Sequence variants of a minibinder against HycA

The target was the bacterial formate hydrogenlyase regulatory protein HycA.

Target sequence: MAVPLRIPIAHEPDYRNDTIGRYAAGYFYAAVHGARRDVDDLDESFAWYAYVHRFDHDGRHEASTIRRIGVGRYLTDPQAVDRILATLMDELDAPRFDDIAVQPFRLTDDGALFGLVDESDADRGDWAELYPDRLGFTQPWDGSYST

Starting binder sequence: SKERVKELYKKEKNKKRKRLLIMFVDEIEEKMGGNADPALELLEKAAKAKSEEEFFEIIKEAERRYLR

A model of the two together, with the target as the first chain:
Amino acid sequence: MAVPLRIPIAHEPDYRNDTIGRYAAGYFYAAVHGARRDVDDLDESFAWYAYVHRFDHDGRHEASTIRRIGVGRYLTDPQAVDRILATLMDELDAPRFDDIAVQPFRLTDDGALFGLVDESDADRGDWAELYPDRLGFTQPWDGSYST
Amino acid sequence: SKERVKELYKKEKNKKRKRLLIMFVDEIEEKMGGNADPALELLEKAAKAKSEEEFFEIIKEAERRYLR
Repeated sequence: MAVPLRIPIAHEPDYRNDTIGRYAAGYFYAAVHGARRDVDDLDESFAWYAYVHRFDHDGRHEASTIRRIGVGRYLTDPQAVDRILATLMDELDAPRFDDIAVQPFRLTDDGALFGLVDESDADRGDWAELYPDRLGFTQPWDGSYST
Repeated sequence: SKERVKELYKKEKNKKRKRLLIMFVDEIEEKMGGNADPALELLEKAAKAKSEEEFFEIIKEAERRYLR
């Protein structure tokens, strides 16, 4: 079977997906993660981001708000991380944490890949991967994920 | 193993440490072809660190060993 039109993602606050759910206009996925950047300067090739992806009630991607926190592998201002994510989430009207089901999407911002991308191949079979989070989704499409 | 990684994340209640541990496991898995097991003992030690200084010393050692 192919990757479904809407890919379930489970709300798992004790694992990785603790800031996802519903809001007045649809679904949201919010996270903080480091990402590899496609840039020439190796010293700038990795950065940390806070982001919120917003989807309509059919799970179609509508917009993402992405803020770079800092360059490098280390979080140099951890209190800023929490403030930035909270600020992004304050823009959501009436958010409630919950499982979601959303359609694939892909965007590049600041040289880094964000999105839920069909990465099916002969070895993995039908597979969707969330970037930069590195969460993999496959059969039985029950919202659970691999890293 | 994947079970050890899940347990590592579930036991880590400090969000800042958890984010770094997640990122390091993901990067090491990519560099080592999908297997971070060689680093797990060191990353589990980092998660047990009593201070932020000790935590970052151990995390920097993981970077030197596995991400150079």

All structures and binding outcomes described here were computed, and none was measured experimentally.

Trial 1. E29G/E63D changed two binder glutamates. Glu29, in helix 2, grazed target Thr147, while Glu63, in helix 4, lay against target Arg73 and Tyr74, forming a salt bridge and a hydrogen bond respectively. Predicted binding was essentially unchanged, and the starting design remained the parent sequence. Gly29 made no lasting contact, but Asp63 kept both polar interactions, suggesting that a shorter acid sufficed.

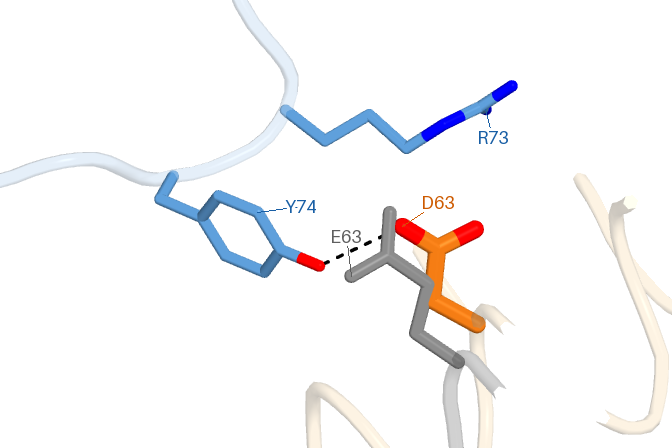
E63D beside target Arg73 and Tyr74, with the old side chain gray, the new one orange and target residues blue. The close-ups each come from a single predicted structure, whose polar contacts are dashed; only those that persist from model to model count as bonds in the text.

Trial 2. E30R reversed the charge of a helix 2 residue that formed a salt bridge with target Arg134. The variant roughly matched the parent sequence in silico and was not kept. Arg30 sat near the like charges of target Arg36 and Arg134, and the contacts did not explain why this was tolerated.

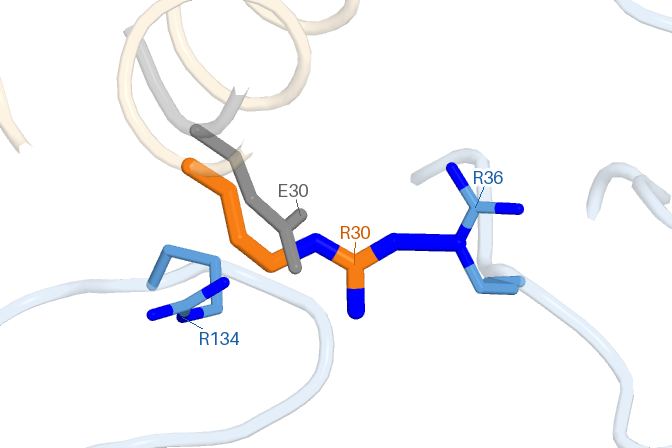
E30R with target Arg36 and Arg134.

Trial 3. K2E/E63I replaced Lys2 of helix 1, hydrogen-bonded to the backbone of target Thr147, and Glu63, the partner of target Arg73 and Tyr74. The pair was predicted to diminish binding. No reliable bound arrangement emerged. Isoleucine cannot make the polar interactions that aspartate had preserved, although the charge reversal at position 2 may also have mattered.

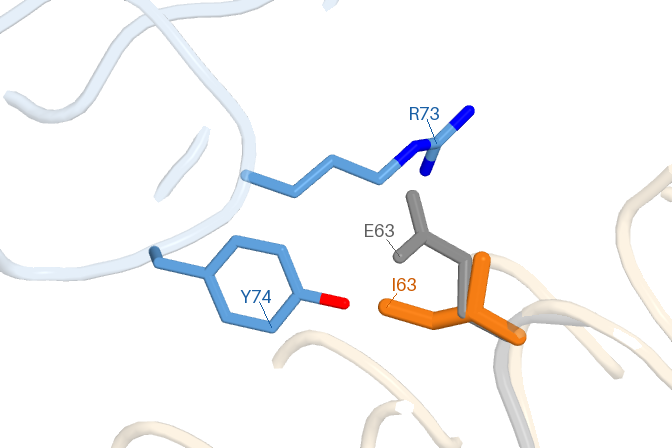
E63I laid onto the pose of the parent sequence, with target Arg73 and Tyr74.

Trial 4. E27I altered a helix 2 glutamate that rested against target Phe46 and paired with target Arg73. This variant underperformed in silico and could not be placed on the target with confidence. A branched hydrocarbon was probably a poor substitute for an acid beside this positively charged surface.

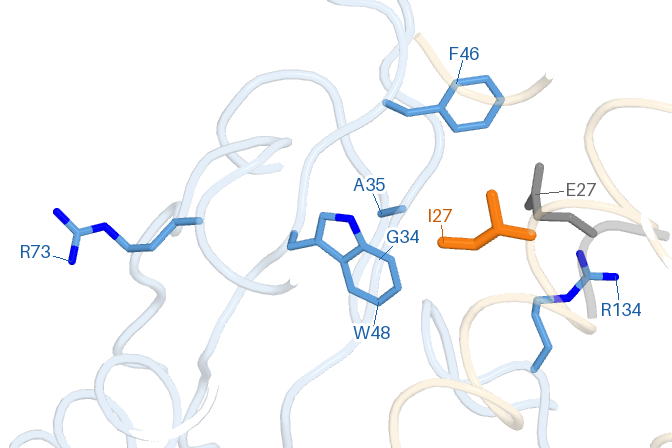
E27I among target residues including Phe46, Trp48, Arg73 and Arg134.

Trial 5. E63Y/L67Q exchanged the acid that engaged target Arg73 and Tyr74, along with a binder loop leucine that only brushed Arg73. Predicted binding diminished sharply, and the bound geometry was uncertain. As in trial 3, losing the carboxylate at position 63 was a plausible cause, though neither trial isolated it.

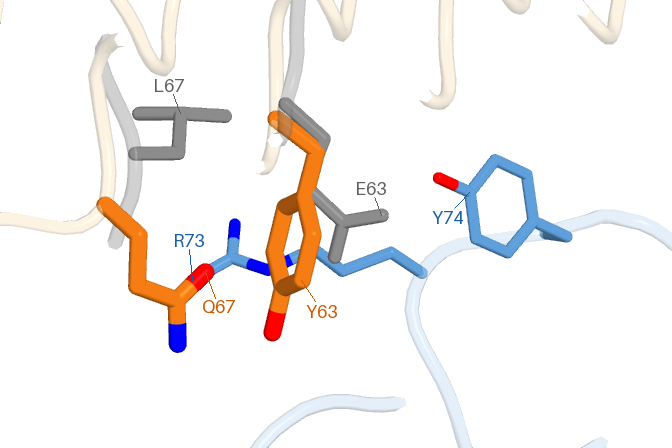
E63Y/L67Q laid onto the pose of the parent sequence, with target Arg73 and Tyr74.

Trial 6. K16Q/I59L changed Lys16 of helix 2, which contacted target Pro78, and Ile59 of helix 4, which contacted target Tyr74. The pair was predicted to boost binding greatly, and the variant became the parent sequence. Gln16 lay against target Leu75 and Pro78 and hydrogen-bonded to the Leu75 backbone, whereas Leu59 hardly reached Tyr74. A neutral amide may have suited this nonpolar patch better than a charge, but the two mutations were not tested separately.

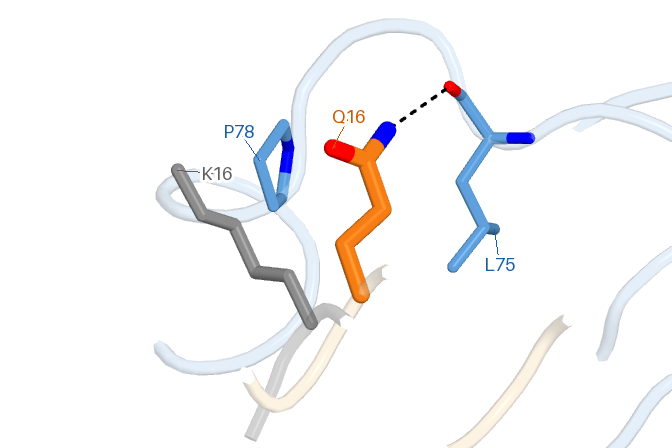
K16Q with target Leu75 and Pro78.

Trial 7. L59P put proline in place of the leucine that skimmed target Tyr74. In silico, it underperformed the parent sequence. Pro59 touched Tyr74 just as lightly, while binder Gln16 shifted its hydrogen bond from the backbone of target Leu75 to that of Pro78. Proline lacks a backbone amide hydrogen and may have disturbed helix 4.

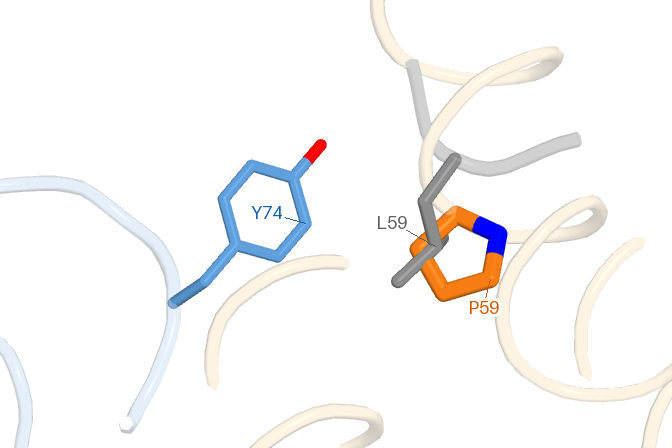
L59P with target Tyr74.

Trial 8. K18F replaced a helix 2 lysine then in marginal contact with target Asp14 and Tyr15. The mutation was predicted to diminish binding. Phe18 settled against Tyr15, but binder Lys6 lost a hydrogen bond to target Thr147. The added aromatic contact perhaps failed to repay the loss of a positive charge near Asp14.

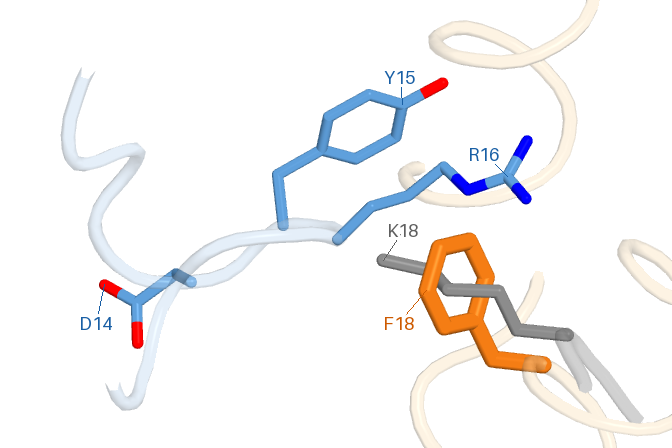
K18F with target Asp14, Tyr15 and Arg16.

Trial 9. L20Q/L59Y changed Leu20 of helix 2, nestled against target Trp48 and Tyr74, and Leu59, at the fringe of Tyr74. The variant underperformed by a wide margin in silico. Gln20 hydrogen-bonded to the target backbone at Arg73 and Leu75, and Tyr59 met target Arg73 and Tyr74. However, Tyr74 lost its contact with binder Phe24 and its hydrogen bond to binder Glu63, suggesting that added polarity, bulk or both had upset the fit around this ring.

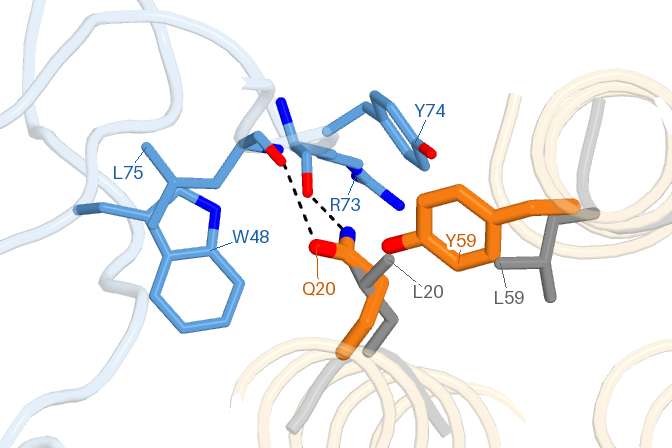
L20Q/L59Y with target Trp48, Arg73, Tyr74 and Leu75.

Trial 10. K10S/L20E replaced Lys10 of helix 1, which leaned on target Tyr15, and Leu20, beside target Trp48 and Tyr74. Diminished binding was predicted. Ser10 only grazed target Asp14, while Glu20 kept the leucine's partners and hydrogen-bonded to the backbone of target Leu75. The cost may have come from partly burying a charge, from losing the Tyr15 contact, or from both.

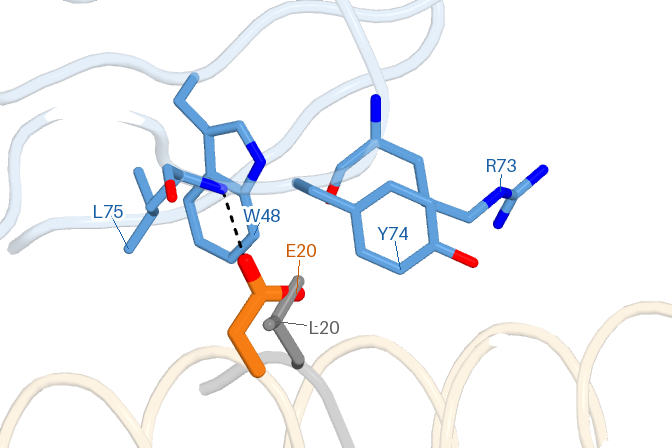
L20E with target Trp48, Arg73, Tyr74 and Leu75.

Trial 11. M23S shortened a helix 2 side chain that contacted target Phe46, Trp48 and Arg73. The variant outperformed the parent sequence in silico and replaced it. Ser23 retained only the Trp48 contact, so contacts alone did not explain the gain. Possibly a small residue let the helix sit more comfortably against these bulky target groups.

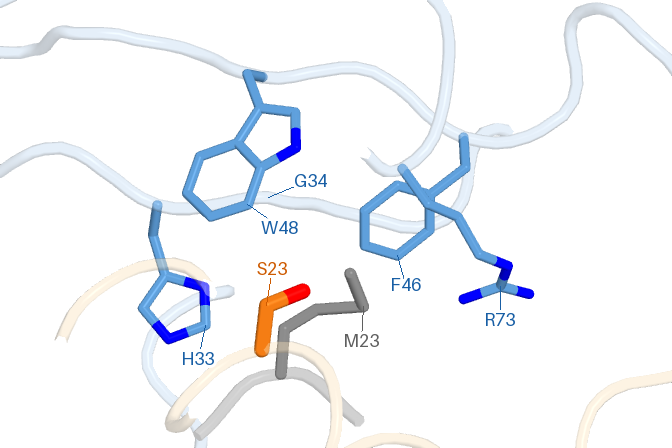
M23S among target residues including Phe46, Trp48 and Arg73.

Trial 12. K10Y replaced a lysine that, in the new parent sequence, formed a salt bridge with target Asp14. It was predicted to diminish binding. Tyr10 lay against target Tyr15 instead, and binder Ile22 lost contact with target Arg16. As at position 18, an aromatic ring seemed less useful here than a flexible positive charge.

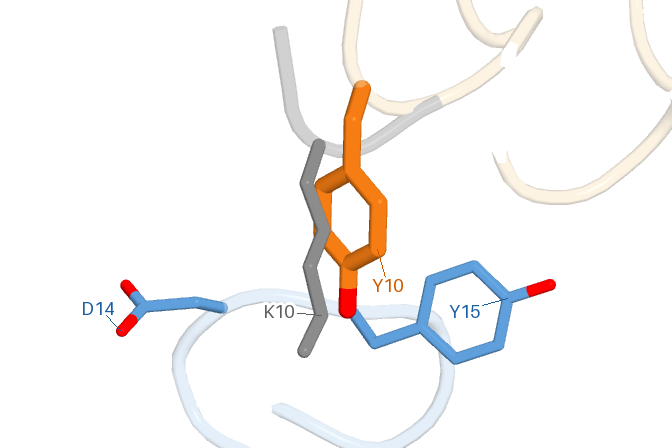
K10Y with target Asp14 and Tyr15.

Trial 13. L20M/E30D changed Leu20, then touching target Tyr74, and Glu30, then paired with target Arg36 and Arg134. The variant far outperformed the parent sequence in silico, and both mutations were carried forward. Met20 reached target Leu75 as well as Tyr74, Asp30 kept both salt bridges, and binder Gln16 gained contacts with target Leu75 and Val81. Flexible methionine may have fitted the nonpolar surface better, and the shorter acid may have held the arginines with less loss of freedom. Their separate contributions were unresolved.

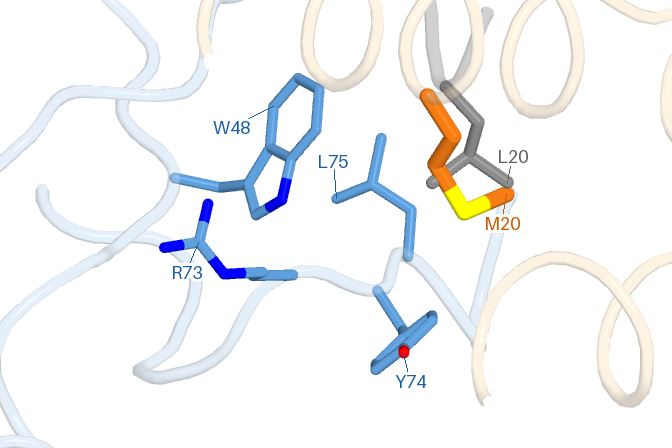
L20M with target Trp48, Arg73, Tyr74 and Leu75.

Trial 14. Q16M/R19M altered two helix 2 residues. Gln16 contacted target Leu75, Pro78 and Val81, while Arg19 lay along target Val32, Trp48 and Leu75 and paired with Asp82. The mutations were predicted to diminish binding severely. Met16 spread over target Leu75 to Pro78, but Met19 kept only Val32 and Trp48. The lost salt bridge was a likely cause, since methionine can mimic arginine's nonpolar stem but not its charge, though Q16M may have contributed.

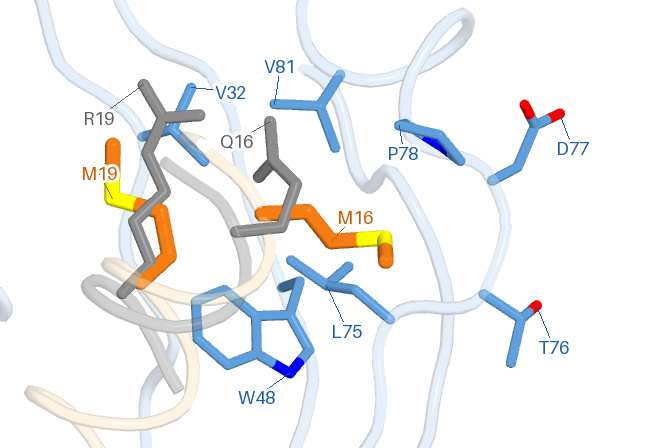
Q16M/R19M with target Val32, Trp48, Leu75 to Pro78, and Val81.

Trial 15. D30E/F56Y lengthened the acid bridging target Arg36 and Arg134 and added a hydroxyl to Phe56 of helix 4, which touched target Tyr74 and Thr76. In silico, the variant underperformed badly. Glu30 paired with Arg134 alone, and Tyr56 kept Tyr74 but exchanged the Thr76 contact for a hydrogen bond to the backbone of target Leu75. Either loss could have outweighed the new bond.

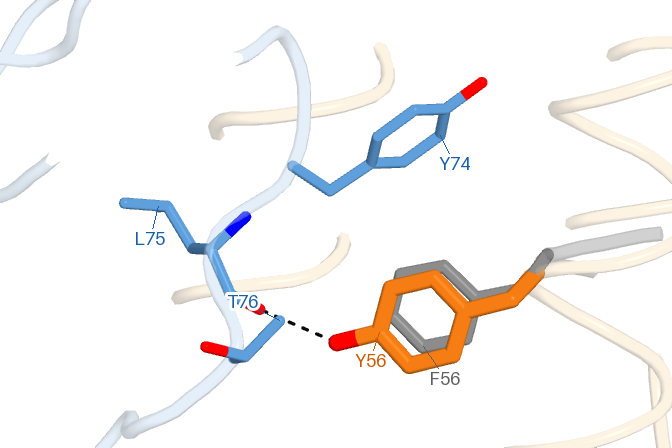
F56Y with target Tyr74, Leu75 and Thr76.

Trial 16. Y9H/K10W changed neighbors in helix 1. Tyr9 lightly touched target Tyr15, Arg16 and Thr147, and Lys10 rested on Tyr15. Predicted binding diminished. Both new rings contacted Tyr15, but binder Lys18 lost its contact there and binder Lys6 its hydrogen bond to Thr147. This was consistent with trials 8 and 12, in which a ring also replaced a lysine beside this target loop.

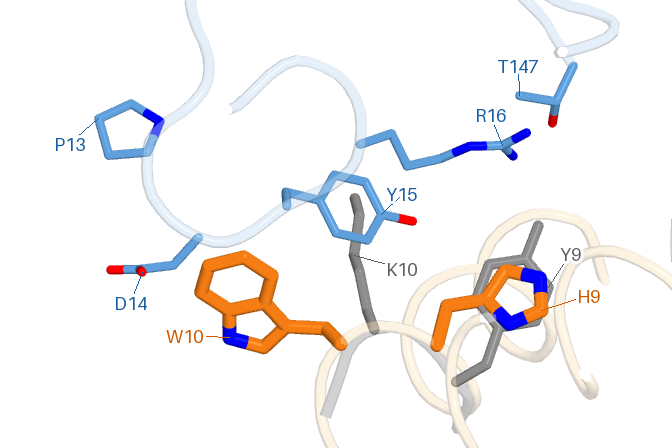
Y9H/K10W with target Pro13 to Arg16, and Thr147.

Trial 17. I22Q/D30E replaced Ile22 of helix 2, which lay against target Arg16, and Asp30, the partner of target Arg36 and Arg134. The pair underperformed heavily in silico. Gln22 still touched Arg16 and Glu30 made both salt bridges, so these contacts offered little explanation. Nonpolar character at position 22 or the length of the acid at position 30 may have mattered.

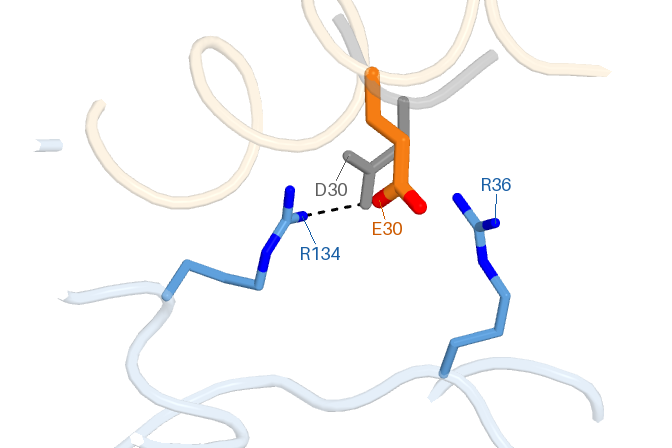
D30E with target Arg36 and Arg134.

Trial 18. M20Y/D30E changed the methionine against target Tyr74 and Leu75 and again lengthened the acid facing target Arg36 and Arg134. The combination was predicted to diminish binding greatly. Glu30 kept both bridges, and Tyr20 contacted target Trp48 and Tyr74 and hydrogen-bonded to the Leu75 backbone, while binder Gln16 lost its Leu75 contact. The ring may have crowded the site, although every variant carrying D30E fared poorly, which also cast suspicion on the longer acid.

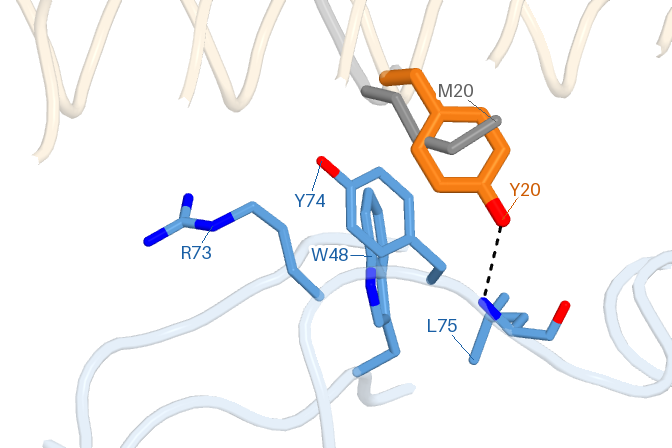
M20Y with target Trp48, Arg73, Tyr74 and Leu75.

Trial 19. K2L/I22D replaced the lysine hydrogen-bonded to the backbone of target Thr147 and the isoleucine against target Arg16. The variant strongly underperformed the parent sequence in silico. Leu2 found no stable partner, while Asp22 stayed against Arg16 and added a salt bridge to it. That ion pair apparently did not compensate for losing the lysine's hydrogen bond, the isoleucine's nonpolar surface, or both.

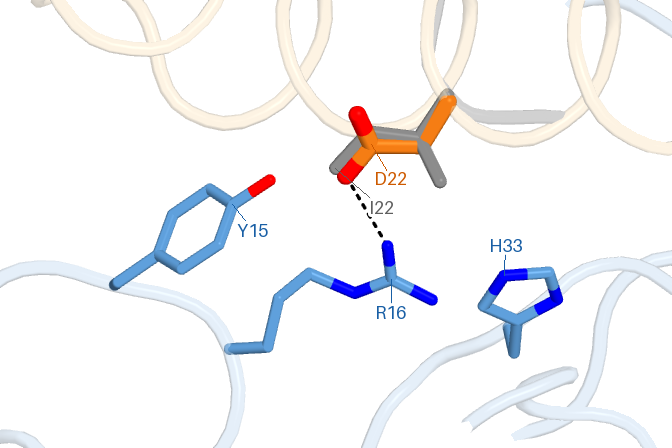
I22D with target Tyr15, Arg16 and His33.

The best design overall came from trial 13. It carried K16Q/L20M/M23S/E30D/I59L, had a confidently modelled interface and far outperformed the starting design in silico.

Final binder sequence: SKERVKELYKKEKNKQRKRMLISFVDEIEDKMGGNADPALELLEKAAKAKSEEEFFEILKEAERRYLR

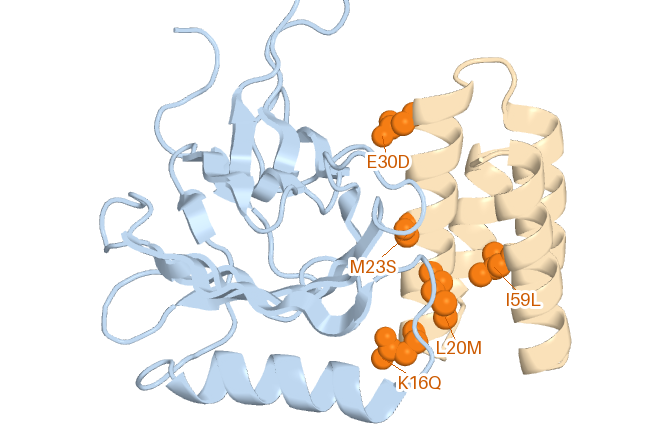
The final complex, with the target pale blue, the binder pale orange and side chains that differ from the start as orange spheres.

The predictions favored an interface carried by binder helix 2, with helix 4 helping to surround target Tyr74. Around that ring and neighboring Leu75, they favored nonpolar binder residues at positions 20, 24, 56 and 59, together with neutral Gln16. Beside target Trp48, they favored a small serine at position 23 and an arginine at 19 that also reached target Asp82. Acids at binder positions 27, 30 and 63 complemented target Arg36, Arg73 and Arg134, with aspartate apparently preferred at 30 and either acid tolerated at 63. Toward the other side of the site, the best design retained Ile22 against target Arg16 and lysines at 2, 6, 10 and 18 near target Tyr15 and Thr147.

The predictions disfavored proline at binder position 59, aromatic replacements for Lys10 or Lys18, and isoleucine in place of Glu27. Less certainly, because the mutations came in pairs, they disfavored removing the charge at 19 or 63, replacing Lys2, and placing polar groups at 20, 22 or 56. An added hydrogen bond or salt bridge was not in itself a reliable sign of better predicted binding.